The target is a cupin domain-containing protein from Gemmatimonadota.

Target sequence: MKVMDVSAAAAAAVSANPTRPATAVVHDTPAVRLVVFRIEPGQQVAPHTNPGTVLLTVLSGRGTISGDGETHEVGEGSLVAYSRGELHAMRAGAEPFCLLATIIHPA

Starting minibinder sequence: PEQFALNLIDQVNLIFEVNLPPGEAARIKEKSDAYAKETPEKAALFLIAYQKRTGNKAWPWAEEQYKKYLAMKAAQ

The two are predicted to dock like this:
């Protein structure tokens, strides 16, 4: 059993440069990868895919989360479940937008 | 326009860091960094080609961003 404070991890994440969202891998096994994001206003995570099942959980703030042909404004407590191979994109609103990505690798 | 290309490069490498095995993402970033020292164009084209070769569905977005960069550069 492993207990993680993902909100604290997102707050502590560091970015390679000031224009890039901060990320940290907080758990990484053959079955699942957990990544936290802190996206500042003016930053985005551009469209991308993953062959596994991806869930995005909003930890704090508000922003937009996009899939294939859809964009939704979401806030704290929202969960977005992507279809496998669907495009993912995320953008912060006016405040820091912190997310937990749960990546379930394909079997 | 140079900053636009650098942001595109940075976005694609972020995506690889999150989604690819760490060793693979690091190798790709090392190559793209080396190309970016020559020109941003070389780095961007390398990353787009990698997405295409690996069947990454996001390459049309990256290619469209690169076309926007070229248009901005031509308008200078």
């Amino acid at each position: 059993m492993k207990v993680m404070d993902v909100s604290a991890a997102a707050a502590a994440a560091v970015s390679a440069n000031p224009t890039r969202p901060a990320t940290a891998v907080v758990h990484d096994t053959p079955a699942v990868r957990l990544v936290v994001f802190r996206i500042e206003p003016g930053q985005q995570v551009a469209p991308h895919t993953n062959p596994g099942t991806v869930l995005l959980t909003v930890l704090s703030g508000r922003g937009t989360i996009s899939g294939d042909g859809e964009t939704h404004e979401v806030g704290e407590g929202s969960l977005v479940a992507y279809s496998r191979g669907e495009l993912h994109a995320m953008r912060a609103g006016a405040e820091p937008f912190c997310l937990l990505a749960t990546i379930i690798h394909p079997a | 326009p140079e900053q636009f290309a650098l942001n595109l490069i940075d976005q694609v490498n972020l995506i690889f860091e999150v989604n690819l095995p760490p060793g693979e993402a690091a190798r790709i970033k090392e190559k793209s960094d080396a190309y970016a020292k020559e020109t941003p164009e070389k780095a961007a084209l390398f990353l787009i080609a990698y997405q295409k070769r690996t069947g990454n569905k996001a390459w049309p977005w990256a290619e469209e961003q690169y076309k926007k960069y070229l248009a901005m550069k031509a308008a200078q």

All structures and binding changes here come from computer predictions, not measurements.

Problem: E17Q replaces Glu17, which sits in the binder's first helix and forms a salt bridge with target Arg20. How does it alter the way the binder recognises the target?

Solution: Predicted recognition worsens, and the variant cannot be placed reliably on the target. Glutamine has a similar shape but no charge, so losing the attraction to arginine is the likely cause.

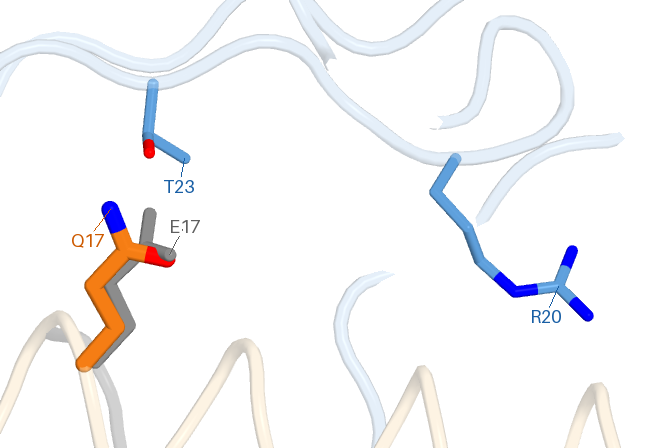
E17Q near target Arg20 and Thr23, with the old side chain gray, the new one orange and target residues blue. Throughout, dashed lines are the polar contacts of just the one model drawn; a bond that most other predictions lack is treated as absent in the text.

Problem: Suppose E17R + L20R is introduced. Binder Glu17 pairs with target Arg20, while the binder's loop residue Leu20 hydrogen-bonds through its backbone to target Arg33. What happens to binding?

Solution: Predicted binding decreases sharply, leaving the binder's position uncertain. Both edits put positive charge near target arginines, so repulsion is plausible, though their effects cannot be separated.

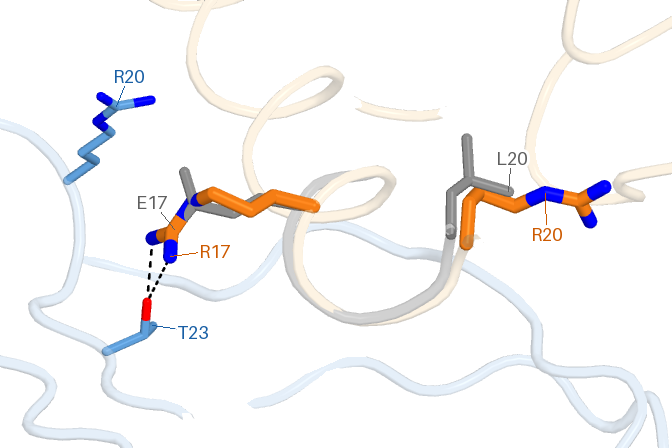
E17R + L20R, with target Arg20 and Thr23.

Problem: Binder Asn19, at the end of the first helix, hydrogen-bonds to target Asn50. Can I order N19L without worrying about losing binding?

Solution: Yes, predicted binding holds about steady. Leucine rests against Asn50, and binder Trp59 meets target His48, while binder Lys57 loses its contacts with target Thr49, Asp68 and Gly85. The gains and losses may cancel. The starting design remains the best design so far.

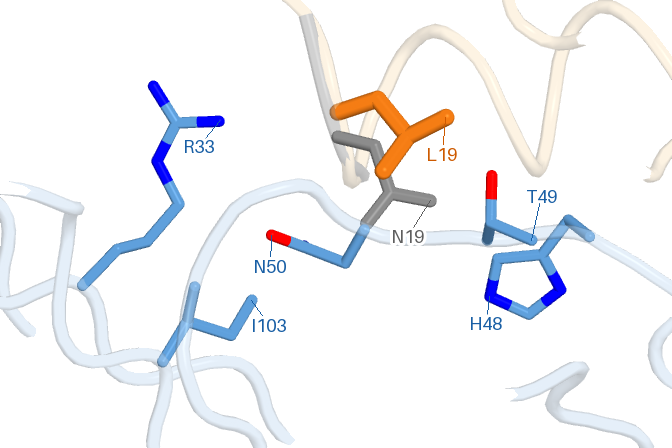
N19L, with target Arg33, His48, Thr49, Asn50 and Ile103.

Problem: Pro21, in the loop after the binder's first helix, only grazes target Arg33. Would P21Y be a gain or a loss for binding?

Solution: A large predicted loss, with no dependable placement of the binder. So light a contact hardly explains this. Proline restricts the backbone and may shape the loop in a way tyrosine cannot.

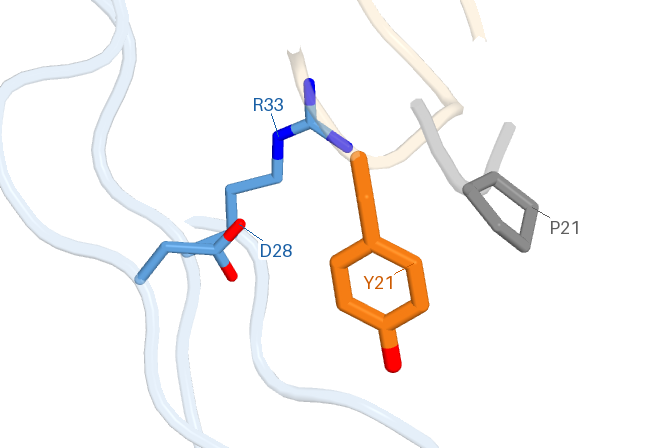
P21Y, with target Asp28 and Arg33.

Problem: Trp61, in the binder's fourth helix, lies against target Ala46 and Pro47. Could W61F give the binder a tighter hold?

Solution: No, the modelled hold is looser. Phenylalanine keeps Pro47 and reaches target Leu87 but leaves Ala46. Binder Lys57 and Ala58 gain backbone hydrogen bonds to target Thr49, yet Lys57 loses its packing there and its salt bridge to target Asp68. Tryptophan's broader ring probably seats the binder better.

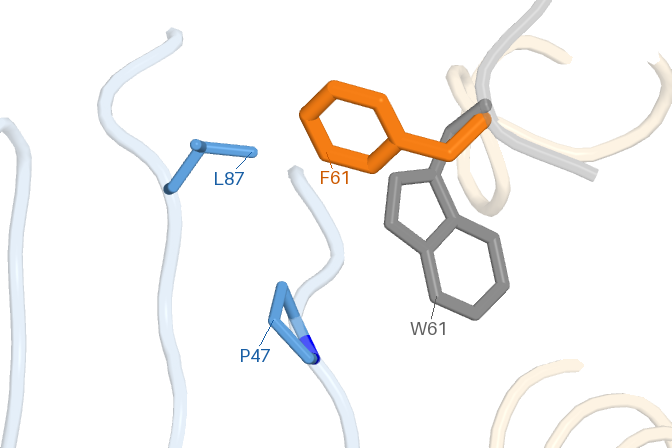
W61F, with target Pro47 and Leu87 and the old binder laid onto the new pose.

Problem: E17I puts a branched hydrocarbon in place of binder Glu17, the partner of target Arg20. How does recognition change?

Solution: Predicted recognition worsens, and the arrangement of the complex is uncertain. Like glutamine, isoleucine cannot form a salt bridge, which again suggests that the charge matters.

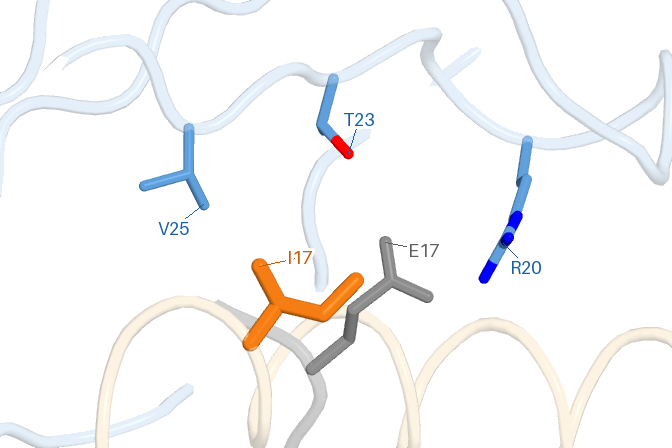
E17I, with target Arg20, Thr23 and Val25.

Problem: Suppose I15G removes the side chain of Ile15, which leans from the binder's first helix onto target Ala46 and His48. What happens to binding?

Solution: Predicted binding increases, making this the best design so far. Glycine only brushes His48, binder Asn19 gains packing against target Asn50, and binder Lys57 stops packing against target Thr49. Glycine usually destabilises a helix, but here removing bulk may let the surfaces settle together better.

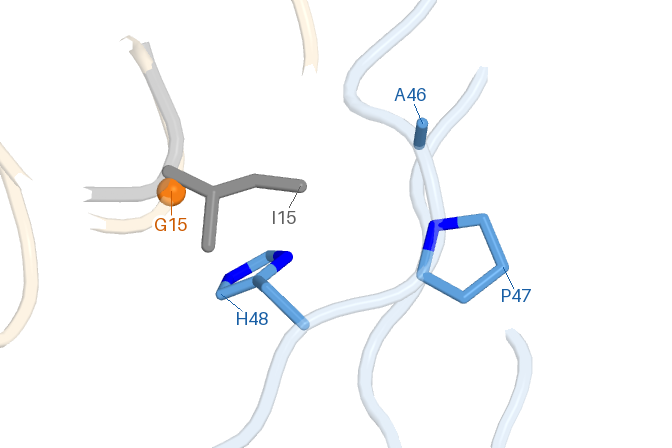
I15G, with target Ala46, Pro47 and His48.

Problem: With I15G carried forward, can I order N13L + A44I without losing binding? Asn13, in the binder's first helix, skims target Arg20, and Ala44, in its third, makes no lasting target contact.

Solution: Yes, binding is predicted to improve, and both edits join the best design so far. Leu13 still only skims Arg20, and Ile44 stays off the target. Binder Gln11 loses its hydrogen bonds to the backbone of target Gln44 and Ala46, and binder Val18 leaves target Val35. These contacts do not explain the gain, and neither edit can be credited alone.

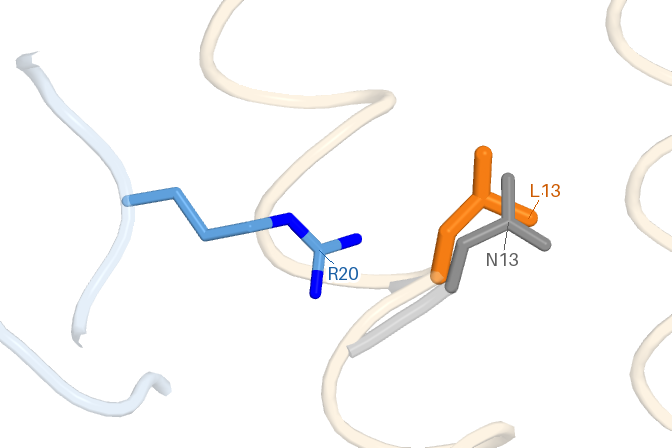
N13L, with target Arg20.

Problem: Phe4, early in the binder's first helix, has no regular contact with the target. Would F4Y be a gain or a loss?

Solution: Neither, according to the prediction, so Phe4 stays. Binder Gln11 gains a hydrogen bond to target Gln44, but the tyrosine remains off the interface, where an added hydroxyl probably matters little.

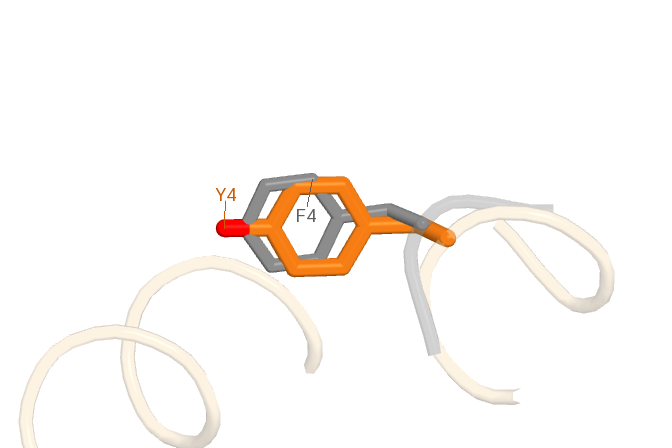
F4Y, with no target residue close enough to be drawn.

Problem: E17K reverses the charge on binder Glu17, which bridges to target Arg20. Could it give a tighter hold?

Solution: No, the predicted hold is much looser. Lysine hydrogen-bonds to target Thr23 instead, and the Gln11 and Val18 contacts that the binder lost with N13L + A44I return. These apparently cannot offset trading attraction to Arg20 for repulsion. That the neutral replacements cost less fits this reading.

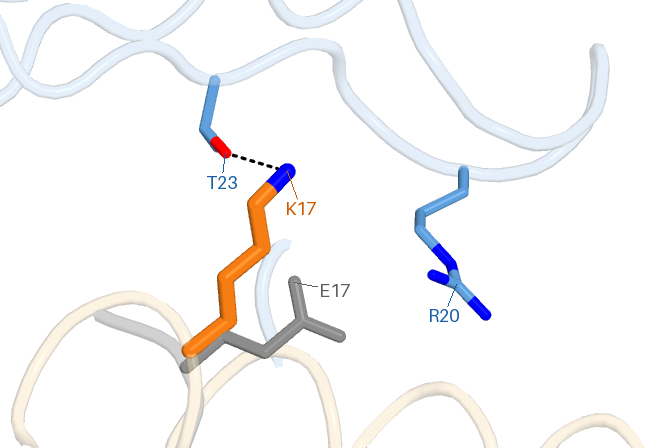
E17K, with target Arg20 and Thr23.

Problem: Leu14, in the binder's first helix, nestles against target Arg20, Pro21 and Val45. How does L14F alter recognition?

Solution: Predicted recognition worsens, although phenylalanine keeps those partners and adds target Thr23 and Phe37. The rigid ring may fit less comfortably than leucine. Touching more residues need not mean fitting better.

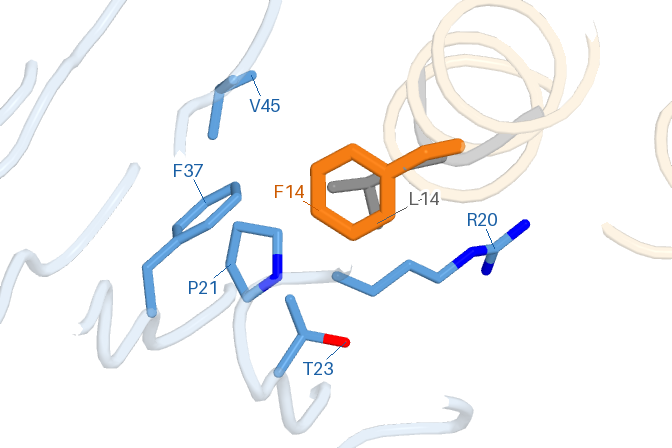
L14F, with target Arg20, Pro21, Thr23, Phe37 and Val45.

Problem: Suppose Q11L replaces Gln11, a residue of the binder's first helix that now rests on target Ala46. What happens to binding?

Solution: Predicted binding decreases, even though leucine packs against both Ala46 and target Gln44. The target offers polar backbone groups here, which may suit an amide better than a hydrocarbon. This is tentative, since Gln11 does not hydrogen-bond to them in the best design so far.

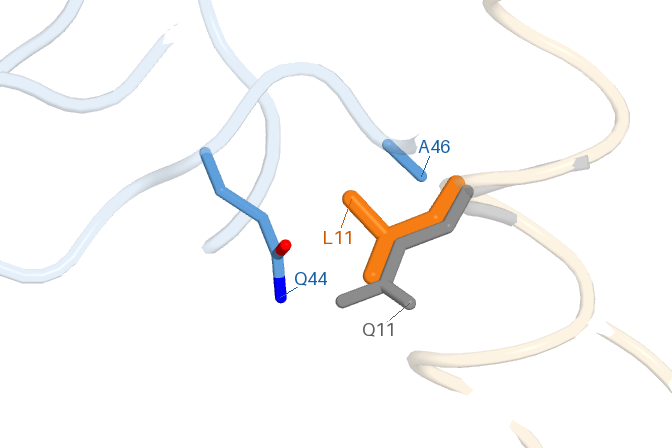
Q11L, with target Gln44 and Ala46.

Problem: Gln51, in the binder's third helix, makes no consistent contact with the target. Can I order Q51L without worrying about losing binding?

Solution: Yes, predicted binding improves, and Q51L is added to the best design so far. Leucine itself only grazes target His48, but binder Phe16 now packs against that histidine and binder Asn56 hydrogen-bonds to it. Binder Asn19 also gains a hydrogen bond to target His88. The leucine probably acts indirectly, by positioning its neighbours.

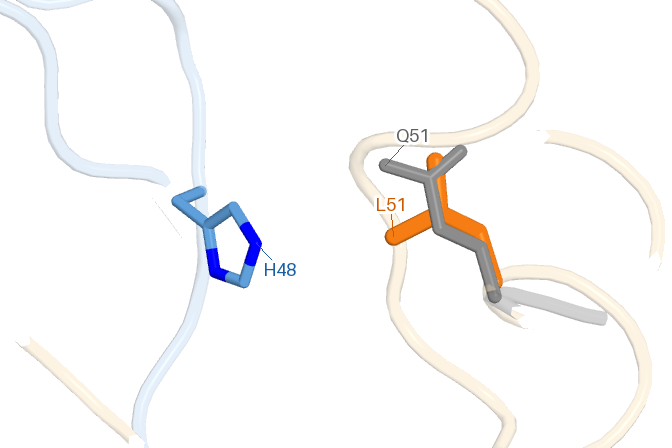
Q51L, with target His48.

Problem: Gln65, in the binder's fourth helix, does not regularly meet the target. Would Q65E be a gain or a loss?

Solution: Neither, as modelled, and the edit is not kept. Glutamate also stays clear of the target, so its charge presumably finds no partner there.

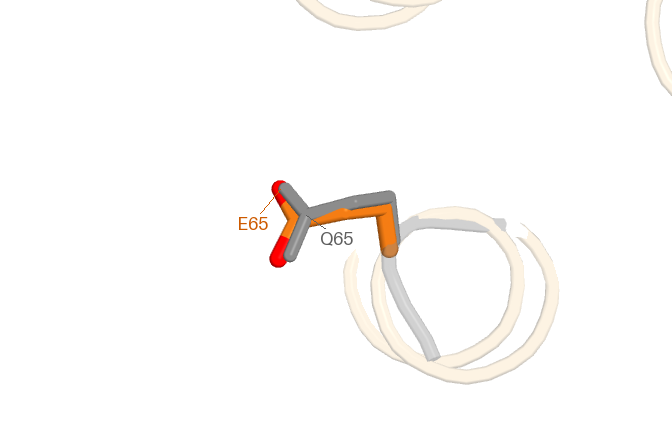
Q65E, with no target residue near enough to be shown.

Problem: Val18, in the binder's first helix, packs against target Phe37 and hydrogen-bonds through its backbone to target Arg33. Could V18I tighten the hold?

Solution: No, the predicted hold stays similar, and Val18 remains. Isoleucine preserves both contacts, though binder Asp10 stops packing against target Arg20. The site seems to accept either branched hydrophobic side chain.

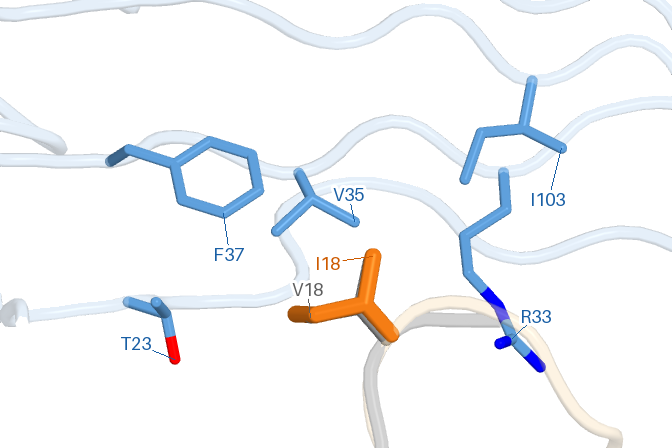
V18I, with target Thr23, Arg33, Val35, Phe37 and Ile103.

Problem: Asp10, in the binder's first helix, packs against target Arg20 and forms a salt bridge with it. The binder's loop residue Asn56 hydrogen-bonds to target His48 and Thr49 and packs against the latter. How does D10W + N56Y alter recognition?

Solution: Predicted recognition worsens greatly, and no trustworthy arrangement emerges. Large aromatic rings replace small polar groups, probably disrupting their interactions, but either edit could be responsible.

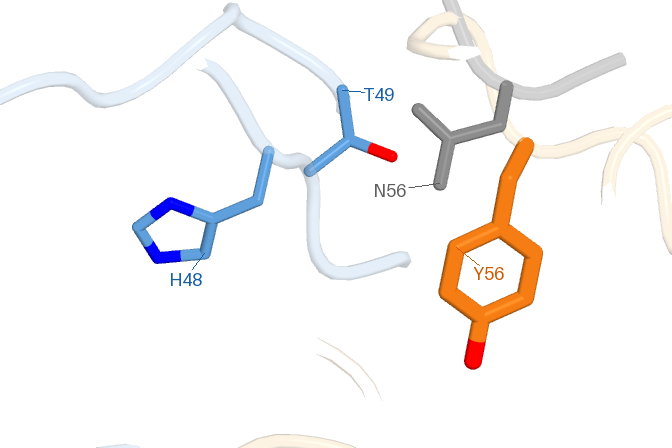
N56Y, with target His48 and Thr49.

Problem: Suppose A58D replaces Ala58, in the binder's fourth helix, which lightly touches target Pro47, His48 and Leu87. What happens to binding?

Solution: Predicted binding drops steeply. Aspartate presses against Pro47 and His48, and the contacts that binder Phe16, Asn19 and Asn56 gained with Q51L disappear. Binder Gln11 regains its hydrogen bonds to the target backbone and binder Leu14 packs against target Val45, but evidently without compensating. A larger, charged group probably disturbs this close, partly nonpolar site.

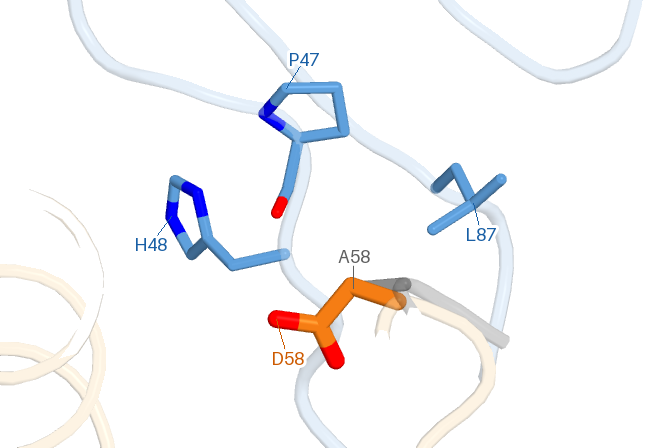
A58D, with target Pro47, His48 and Leu87.

Problem: In the binder's loops, Leu20 makes a backbone hydrogen bond to target Arg33, while Lys57 lies along target Thr49 and Leu87 and forms a salt bridge with target Asp68. Can I order L20H + K57N without losing binding?

Solution: Yes, binding is expected to hold steady, though neither edit is kept. His20 retains the backbone bond and adds a hydrogen bond to target His48, which binder Asn19 now packs against. Asn57 loses the salt bridge and only brushes Thr49 and Leu87. One edit may offset the other.

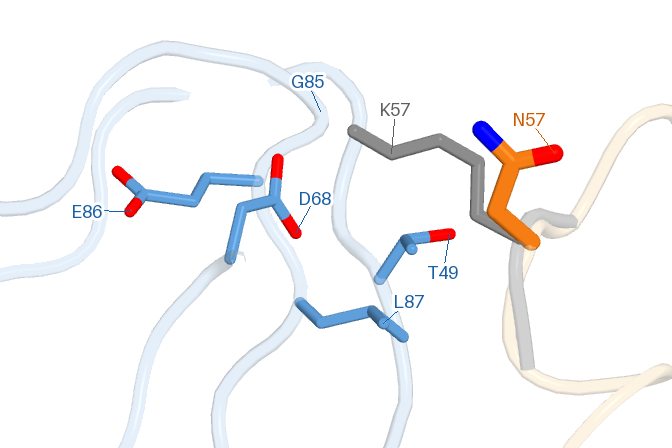
K57N, with target Thr49, Asp68, Gly85, Glu86 and Leu87.

Problem: Binder Gln11 now rests against target Gln44 and Ala46, and Pro22, in the binder's second helix, just reaches target Arg33. Would Q11Y + P22Q be a gain or a loss?

Solution: A large predicted loss, although both positions keep their partners. Binder Leu14 gains target Thr23, but binder Asn19 loses its hydrogen bond to target His88, and binder Asp10 and Asn56 stop packing against target Arg20 and Thr49, respectively. Tyrosine's bulk or the loss of proline's rigidity could shift the binder, and this variant cannot distinguish them.

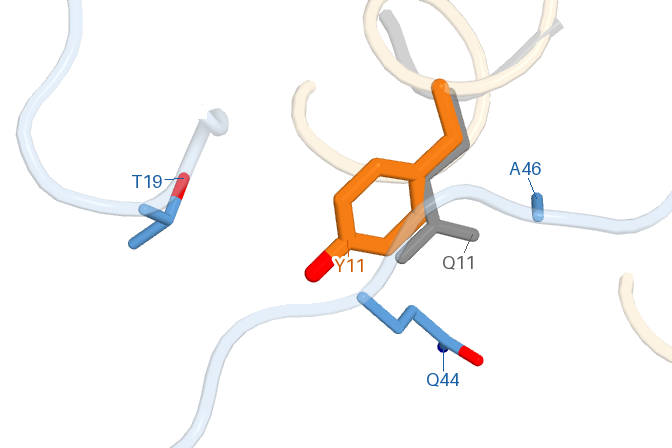
Q11Y, with target Thr19, Gln44 and Ala46.

The overall best design carries N13L + I15G + A44I + Q51L. Its interface is modelled with confidence, and it is predicted to bind far better than the starting design.

Final sequence: PEQFALNLIDQVLLGFEVNLPPGEAARIKEKSDAYAKETPEKAILFLIAYLKRTGNKAWPWAEEQYKKYLAMKAAQ

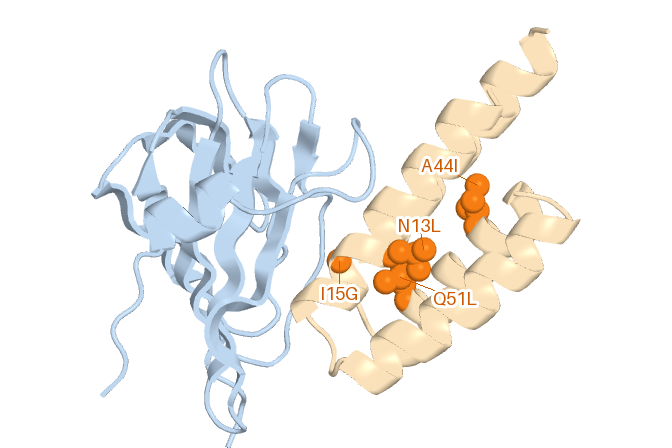
The final complex, with the target pale blue, the binder pale orange and side chains that differ from the start as orange spheres.

The predictions favor a binder that meets target Arg20 with negative charge, from Glu17 and probably Asp10. Along the rest of the binder's first helix, they favor glutamine at 11, leucine over phenylalanine at 14, glycine over isoleucine at 15, and valine or isoleucine at 18 against target Phe37. The binder's backbone at 18 and 20 hydrogen-bonds to target Arg33, next to a Pro21 that appears worth keeping.

Around target Ala46 to Asn50, the predictions favor the binder's broad Trp61 ring and small Ala58, with Leu51 apparently helping Phe16 and Asn56 engage target His48. Binder Asn19 and Lys57 add polar contacts but seem more replaceable. The edits to avoid are neutral or, especially, positive residues at binder position 17, aspartate at 58, and the aromatic replacements tried at 14 and 21. Those at 10, 11 and 56 also warrant caution, though they appeared only in paired edits.